Redesigning a Minibinder Against a DUF309 Protein

The surface covered by the binder was a mostly helical face of a DUF309 domain-containing protein from a Poribacteria bacterium. It presented a run of acidic side chains, several aromatic rings, and a scattering of basic and neutral polar groups. The binder, a miniprotein of 63 residues, lay against this face with two helices. All structures and binding effects described here were predicted by computation, and none was measured.

Target sequence: MSTRPSESMDKKAALKKGIQEFNDGDYFECHETLEDVWMIEVGPDRPFYQGLLQLSVGCFHLLNRNYVGAESQWSKAHTKLIAFGDQHLGVELKALTEGILRCQEMLAMVQNGQRKNFDPSIIPHIQYT

Starting binder sequence: MIPREEFLELQRGLKEARRRFRGKDPRKVIALQTQADKLYDAEERGIPFAPEDKAEAKRLIAQ

A model of the two together, with the target as the first chain:
């Protein structure tokens, strides 16, 4: 096992941890993990981390029935993540951003009375390689 | 204009408060998160933080 620079390995490890937390449905924890990275990030990846953490905050709001907050955060997350193309830092963004759109569509139907409940099983998993 | 360091102190305070009430008071965690969302949005846009938003963030942290 080689010695690694702590700065770069901390960000990669935090991204992996945040993704695992998100895919486990631990949206508050995912948000906290990715926020730590975002707070120290000063490069072009800063909006990427912010987009992922905002996606997770949106899911947190949804599960707490704050539908206005969920929609707002998902919209901001989609805008940031679509700017990074189909893949970034090992994350498959095309499927993820399409999943955000489906979540926004279902939430709009809940908010306008066309649906009674949001089905949380449609929340996408983050595919990471 | 709020200095960068003061903005980060407010966000850190909001983060610590969210952690303190996690699993205990979901309405308070949502209110804290909503204020953090507003401060992130203002920072991203490069616009000044409204004095009322700053006061509300401080009020929520102090609870």

In the starting complex, binder Lys15, Arg18 and Arg19 on the first helix, with Arg22 in the following loop, formed salt bridges to the target's acidic patch of Glu29, Glu32, Glu35 and Asp36. The second helix contributed packing, hydrogen bonds and further salt bridges. Each change was made to the best design so far and was carried forward only if it improved on it.

The first design carried p.Glu44Leu, in the second helix, and was level with the starting binder by the score. Glutamate had formed a salt bridge with target Lys80, whereas leucine rested against that lysine. The first helix gained contacts with target His31, Glu35 and Met39, but binder Lys15 let go of target Glu32. Gains and losses may have cancelled, and the change was not kept.

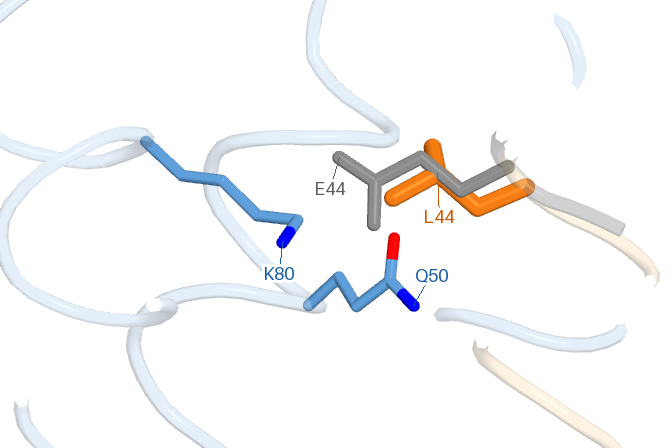
The p.Glu44Leu change is shown near target Gln50 and Lys80, with the old side chain gray, the new one orange and target residues blue. Here and below, any dashes link polar atoms that lie close in one sampled model; the description keeps to bonds found in a majority of the models.

One turn back along the helix, p.Asp41Gln left the design about as likely to bind, by the model. The salt bridge to target Lys76 dwindled to a glancing contact, while binder Arg4 gained a hydrogen bond to the backbone of target Met39. The bridge appeared dispensable or easily offset, and aspartate stayed.

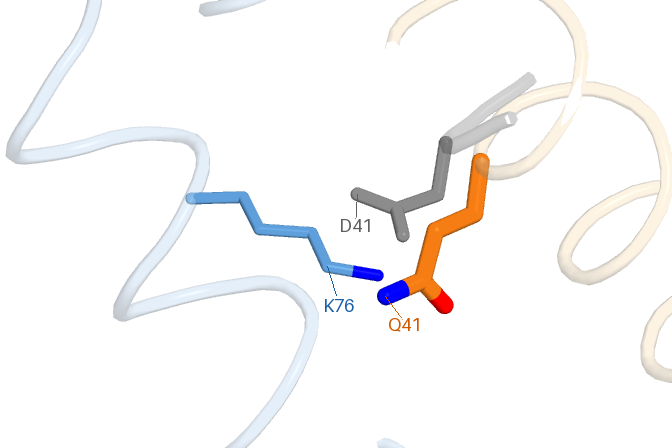
The p.Asp41Gln change is shown beside target Lys76.

The design with p.Glu43Leu, also in the second helix, was far superior by the score. Glutamate had paired with target Arg46, and leucine instead packed against target Trp38, whose broad indole ring suits a nonpolar partner. Binder Phe7 also met target Met39, binder Arg18 and Gln33 reached target His31, and binder Arg4 no longer sat near the like charge of target Arg46. These gains probably outweighed the lost bridge and the reduced contact of binder Lys15 with target Glu32. This became the best design so far.

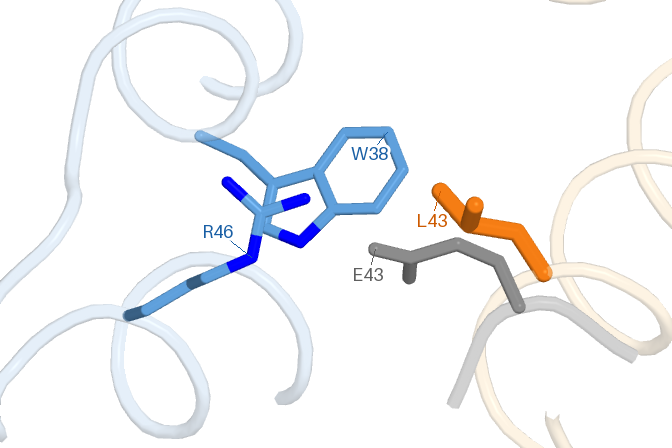
The p.Glu43Leu change is shown with target Trp38 and Arg46.

At the same position, p.Leu43Thr made binding far less likely, by the model. The variant could not be placed on the target with confidence, so its contacts were unknown. Threonine is shorter and more polar than leucine and presumably could not cover target Trp38 as well. Leucine was retained.

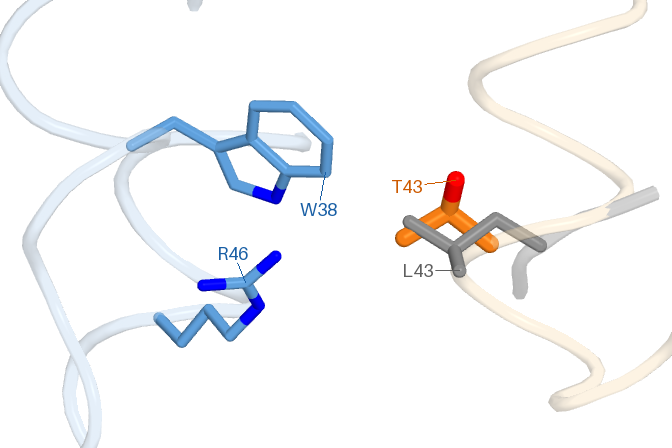
Target Trp38 and Arg46 are drawn around p.Leu43Thr.

Next came p.Asp37Asn, in the middle of the second helix, which proved far inferior by the score. Both side chains hydrogen-bonded to target His61 and lay against target Gln73, so the contacts did not explain the loss. Because asparagine has nearly the shape of aspartate but is neutral, the negative charge may have mattered. Aspartate stayed.

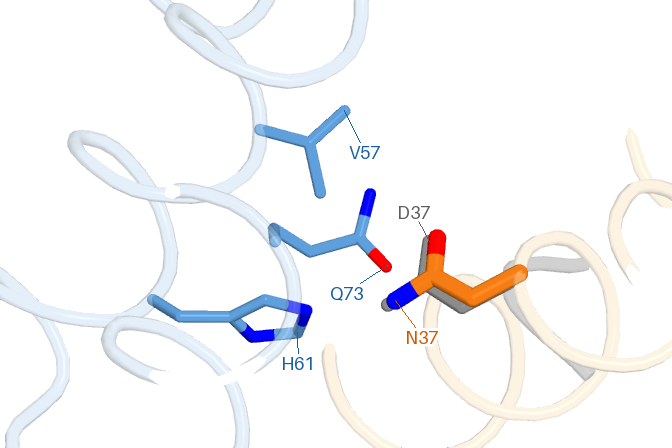
The p.Asp37Asn change is shown among target Val57, His61 and Gln73.

With p.Glu44Arg, the design was much less likely to bind, by the model, and was set aside. Glutamate had bridged to target Lys80, but no reliable arrangement emerged for the arginine variant. Since neutral leucine had been tolerated here in the starting binder, repulsion from the target's nearby lysines was a likelier cause than loss of the bridge alone.

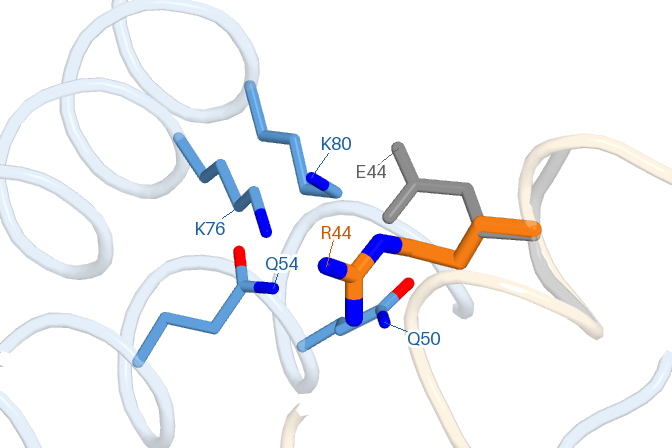
The p.Glu44Arg variant is laid onto the earlier design's pose, near target Gln50, Gln54, Lys76 and Lys80.

Near the start of the second helix, p.Ile30Val gave a design that was superior by the score. Valine, smaller by one carbon, kept isoleucine's packing against target Phe60 and Asn64, and the neighbouring binder Val29 now reached that phenylalanine too. The reduced bulk may have let the helix settle more snugly. Val30 joined Leu43 in the best design so far.

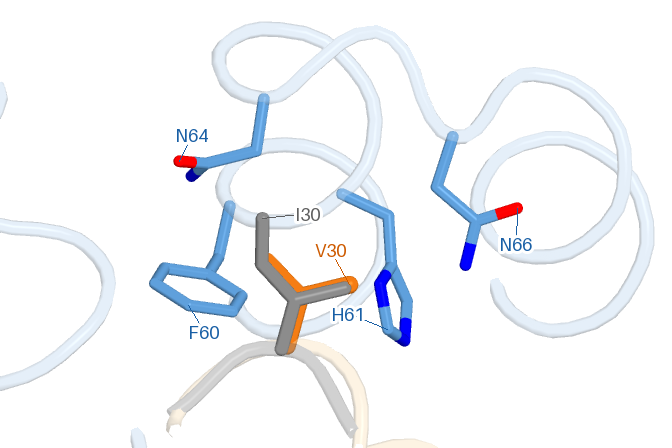
Target Phe60, His61, Asn64 and Asn66 are drawn around p.Ile30Val.

In the first helix, p.Lys15Ile was far inferior by the score. Lysine had formed a salt bridge with target Asp36, whereas isoleucine found no lasting contact. A short, branched hydrocarbon offers neither the reach nor the charge to engage an acidic patch, which probably accounted for the loss. Lysine was kept.

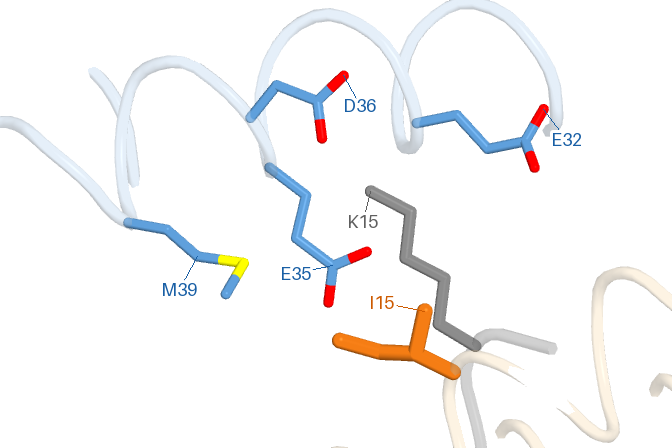
The p.Lys15Ile change is shown with target Glu32, Glu35, Asp36 and Met39.

A turn further on, p.Arg19Thr made binding neither more nor less likely, by the model. Arginine had lain against target Glu32 and paired with its charge, while threonine only grazed it. Evidently the salt bridges to the acidic patch were not of equal value. The change was not carried forward.

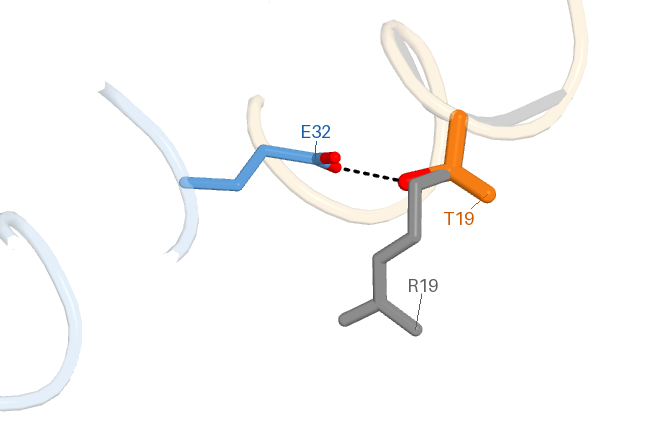
The p.Arg19Thr change is shown beside target Glu32.

The design bearing p.Gln11Thr, earlier in the first helix, was greatly inferior by the score and was dropped. Both residues packed against target Met39, and the only loss was a distant one, between binder Asp37 and target Gln73. The contacts gave little explanation for so large an effect, although threonine's low preference for helices may have contributed.

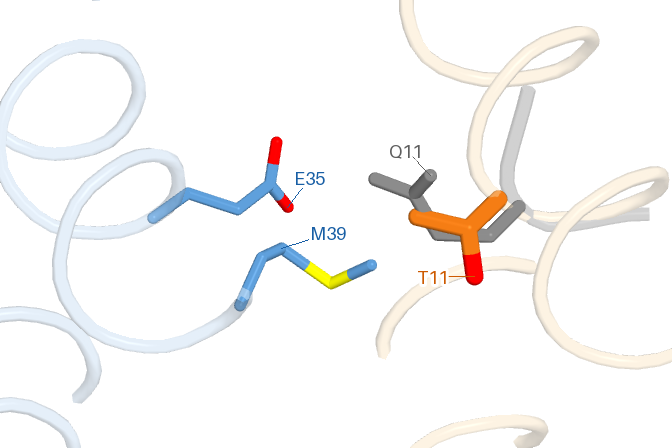
Target Glu35 and Met39 are drawn beside p.Gln11Thr.

Back in the second helix, p.Val30Ala left the design less likely to bind, by the model. Valine had packed against target Phe60 and Asn64, but alanine merely brushed target Phe60 and His61, and binder Val29 lost the phenylalanine as well. A new salt bridge from binder Lys15 to target Glu35 apparently did not compensate. Valine stayed, and the series suggested a preferred size between alanine and isoleucine.

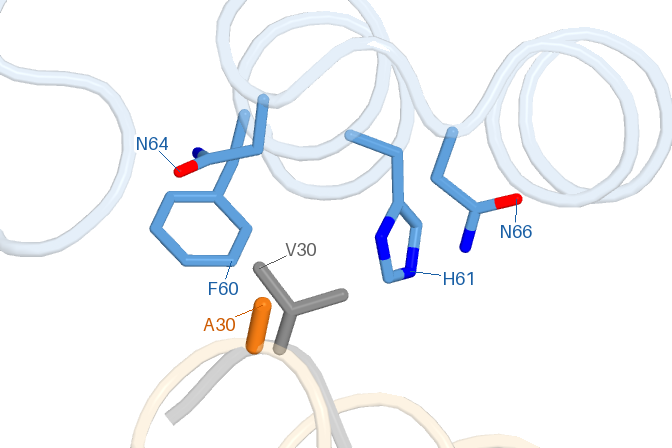
The p.Val30Ala change is shown among target Phe60, His61, Asn64 and Asn66.

One turn along, p.Gln33Leu was superior by the score. Leucine gave up glutamine's hydrogen bond to target His31 but still nestled among target His31, Val57, Phe60 and His61, a lining of rings and hydrocarbon that plausibly favored a nonpolar occupant. Binder Val30 gained contact with target His61, and binder Asp37 exchanged its hydrogen bond to that histidine for bonds to target Gln54 and Gln73. The best design so far now carried Val30, Leu33 and Leu43.

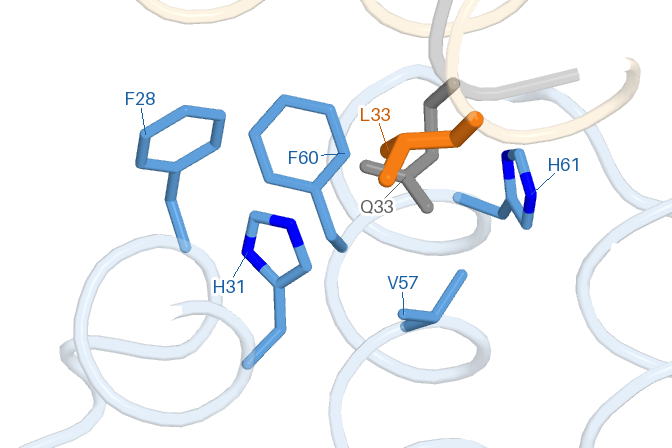
Target Phe28, His31, Val57, Phe60 and His61 are drawn around p.Gln33Leu.

The first-helix change p.Arg18Lys produced a roughly equal design by the score. Lysine reproduced arginine's packing on target Phe28, its hydrogen bond to target His31 and its salt bridge to target Glu35, and added some packing on the histidine. Either long, positive side chain seemed to serve, and arginine remained.

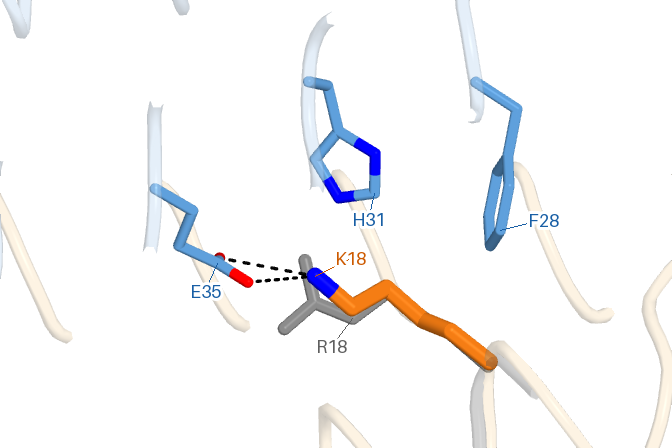
The p.Arg18Lys change is shown with target Phe28, His31 and Glu35.

At the adjacent position, p.Arg19Gln left the likelihood of binding essentially unchanged, by the model. The salt bridge with target Glu32 gave way to a faint contact. As with threonine, removing this charge appeared to cost little, but there was no gain to carry forward.

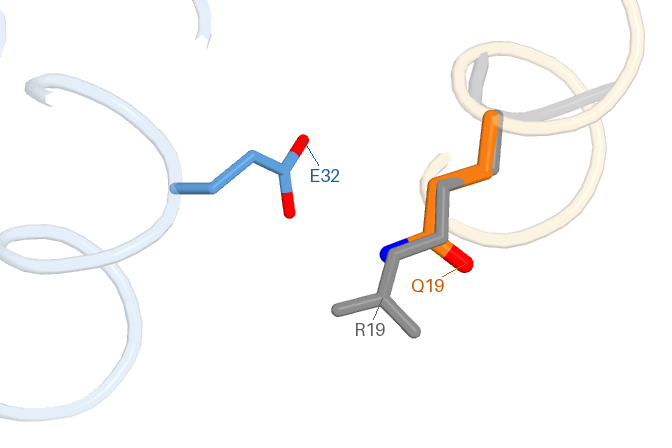
Target Glu32 is drawn beside p.Arg19Gln.

The design with p.Thr34Ala, in the second helix, was on a par with the best design so far by the score. Threonine had only skimmed target His61 and Asn66, and alanine made no persistent contact, while binder Arg19 added packing against target Glu32. The position seemed peripheral to the interface, and threonine was left in place.

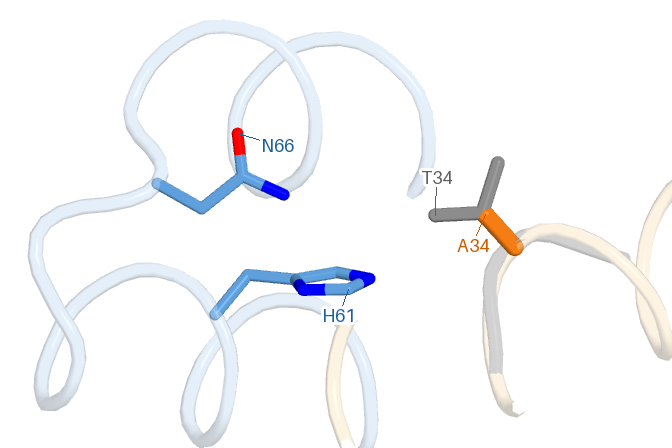
The p.Thr34Ala change is shown near target His61 and Asn66.

With p.Arg19Asn, the design was about as likely to bind as before, by the model. A hydrogen bond replaced the salt bridge to target Glu32. Binder Arg18 took up a bridge to that glutamate and packed against target His31, while binder Leu33 lost touch with target His61. The neighbouring arginine may thus have covered for the missing charge. The change was not adopted.

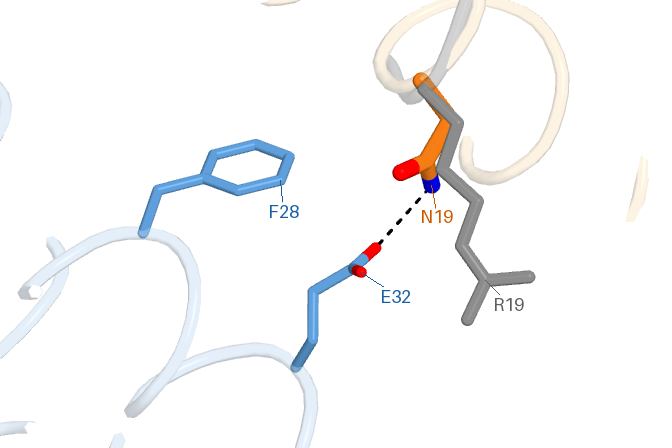
The p.Arg19Asn change is shown with target Phe28 and Glu32.

The change p.Gln11Tyr gave an inferior design by the score. Tyrosine kept glutamine's contact with target Met39 and also leaned on target Glu35, but binder Asp37 lost its hydrogen bond to target Gln54. The ring may have shifted the binder at the expense of the second helix, so that extra local contact brought no net benefit. Glutamine was retained.

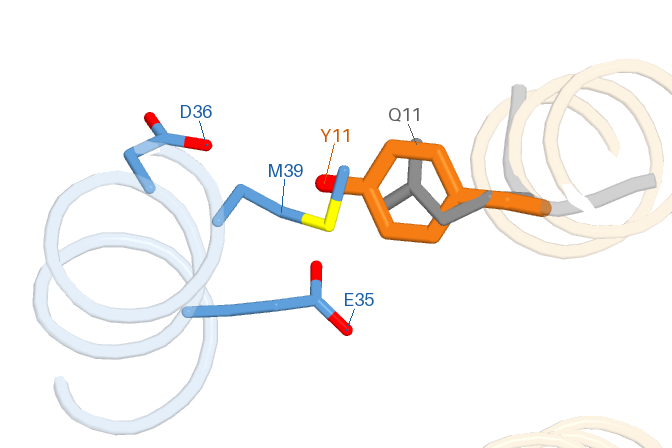
Target Glu35, Asp36 and Met39 are drawn around p.Gln11Tyr.

In the second helix, p.Leu33Lys made binding far less likely, by the model. Lysine kept leucine's packing partners and added a salt bridge to target Glu35. However, binder Arg18 lost its hydrogen bond to target His31, binder Val30 parted from target His61, and binder Asp37 bonded to that histidine in place of target Gln54. Drawing a charge out of water into this pocket probably cost more than the bridge returned, and leucine stayed.

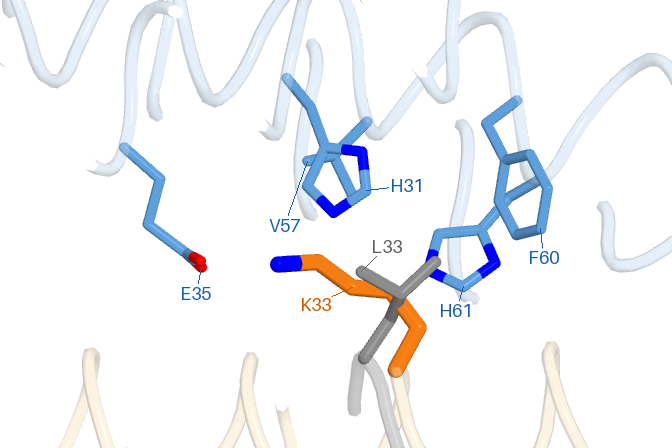
The p.Leu33Lys change is shown among target His31, Glu35, Val57, Phe60 and His61.

The best design overall combined p.Ile30Val, p.Gln33Leu and p.Glu43Leu. It was far superior to the starting binder by the score, and its interface was predicted with confidence.

Final binder sequence: MIPREEFLELQRGLKEARRRFRGKDPRKVVALLTQADKLYDALERGIPFAPEDKAEAKRLIAQ

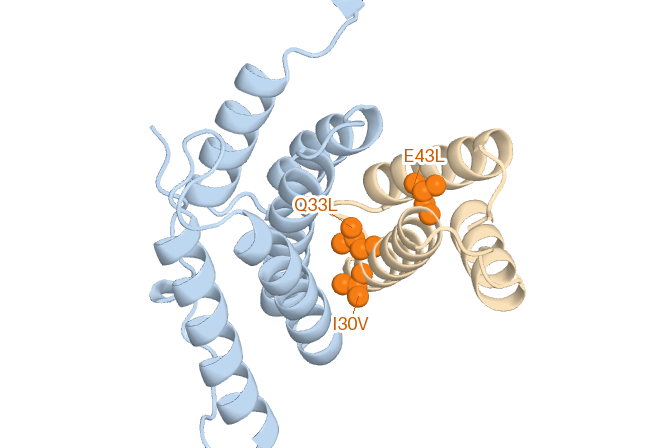
The final complex is shown with the target pale blue, the binder pale orange and the side chains that differ from the start as orange spheres.

Against this target, the predictions favored well-fitted nonpolar side chains on the binder's second helix: leucine at position 43 against target Trp38, leucine at 33 among target His31, Val57, Phe60 and His61, and valine at 30 beside target His61, Asn64 and Asn66. Between the leucines they favored aspartate at 37, which in the final complex bonded to target Gln54 and Gln73 and paired with target Lys76. On the first helix they favored glutamine at 11 against target Met39 and lysine at 15 opposite target Asp36, and accepted either arginine or lysine at 18. Binder Phe7, Arg22, Val29 and Tyr40 also lined the interface but were never varied, while binder positions 19, 34 and 41 tolerated the substitutions tried.

The changes to avoid in the binder, according to the predictions, were a positive charge at 33 or 44, asparagine at 37, isoleucine at 15, a polar residue such as threonine or glutamate at 43, threonine or tyrosine at 11, and a side chain as small as alanine at 30.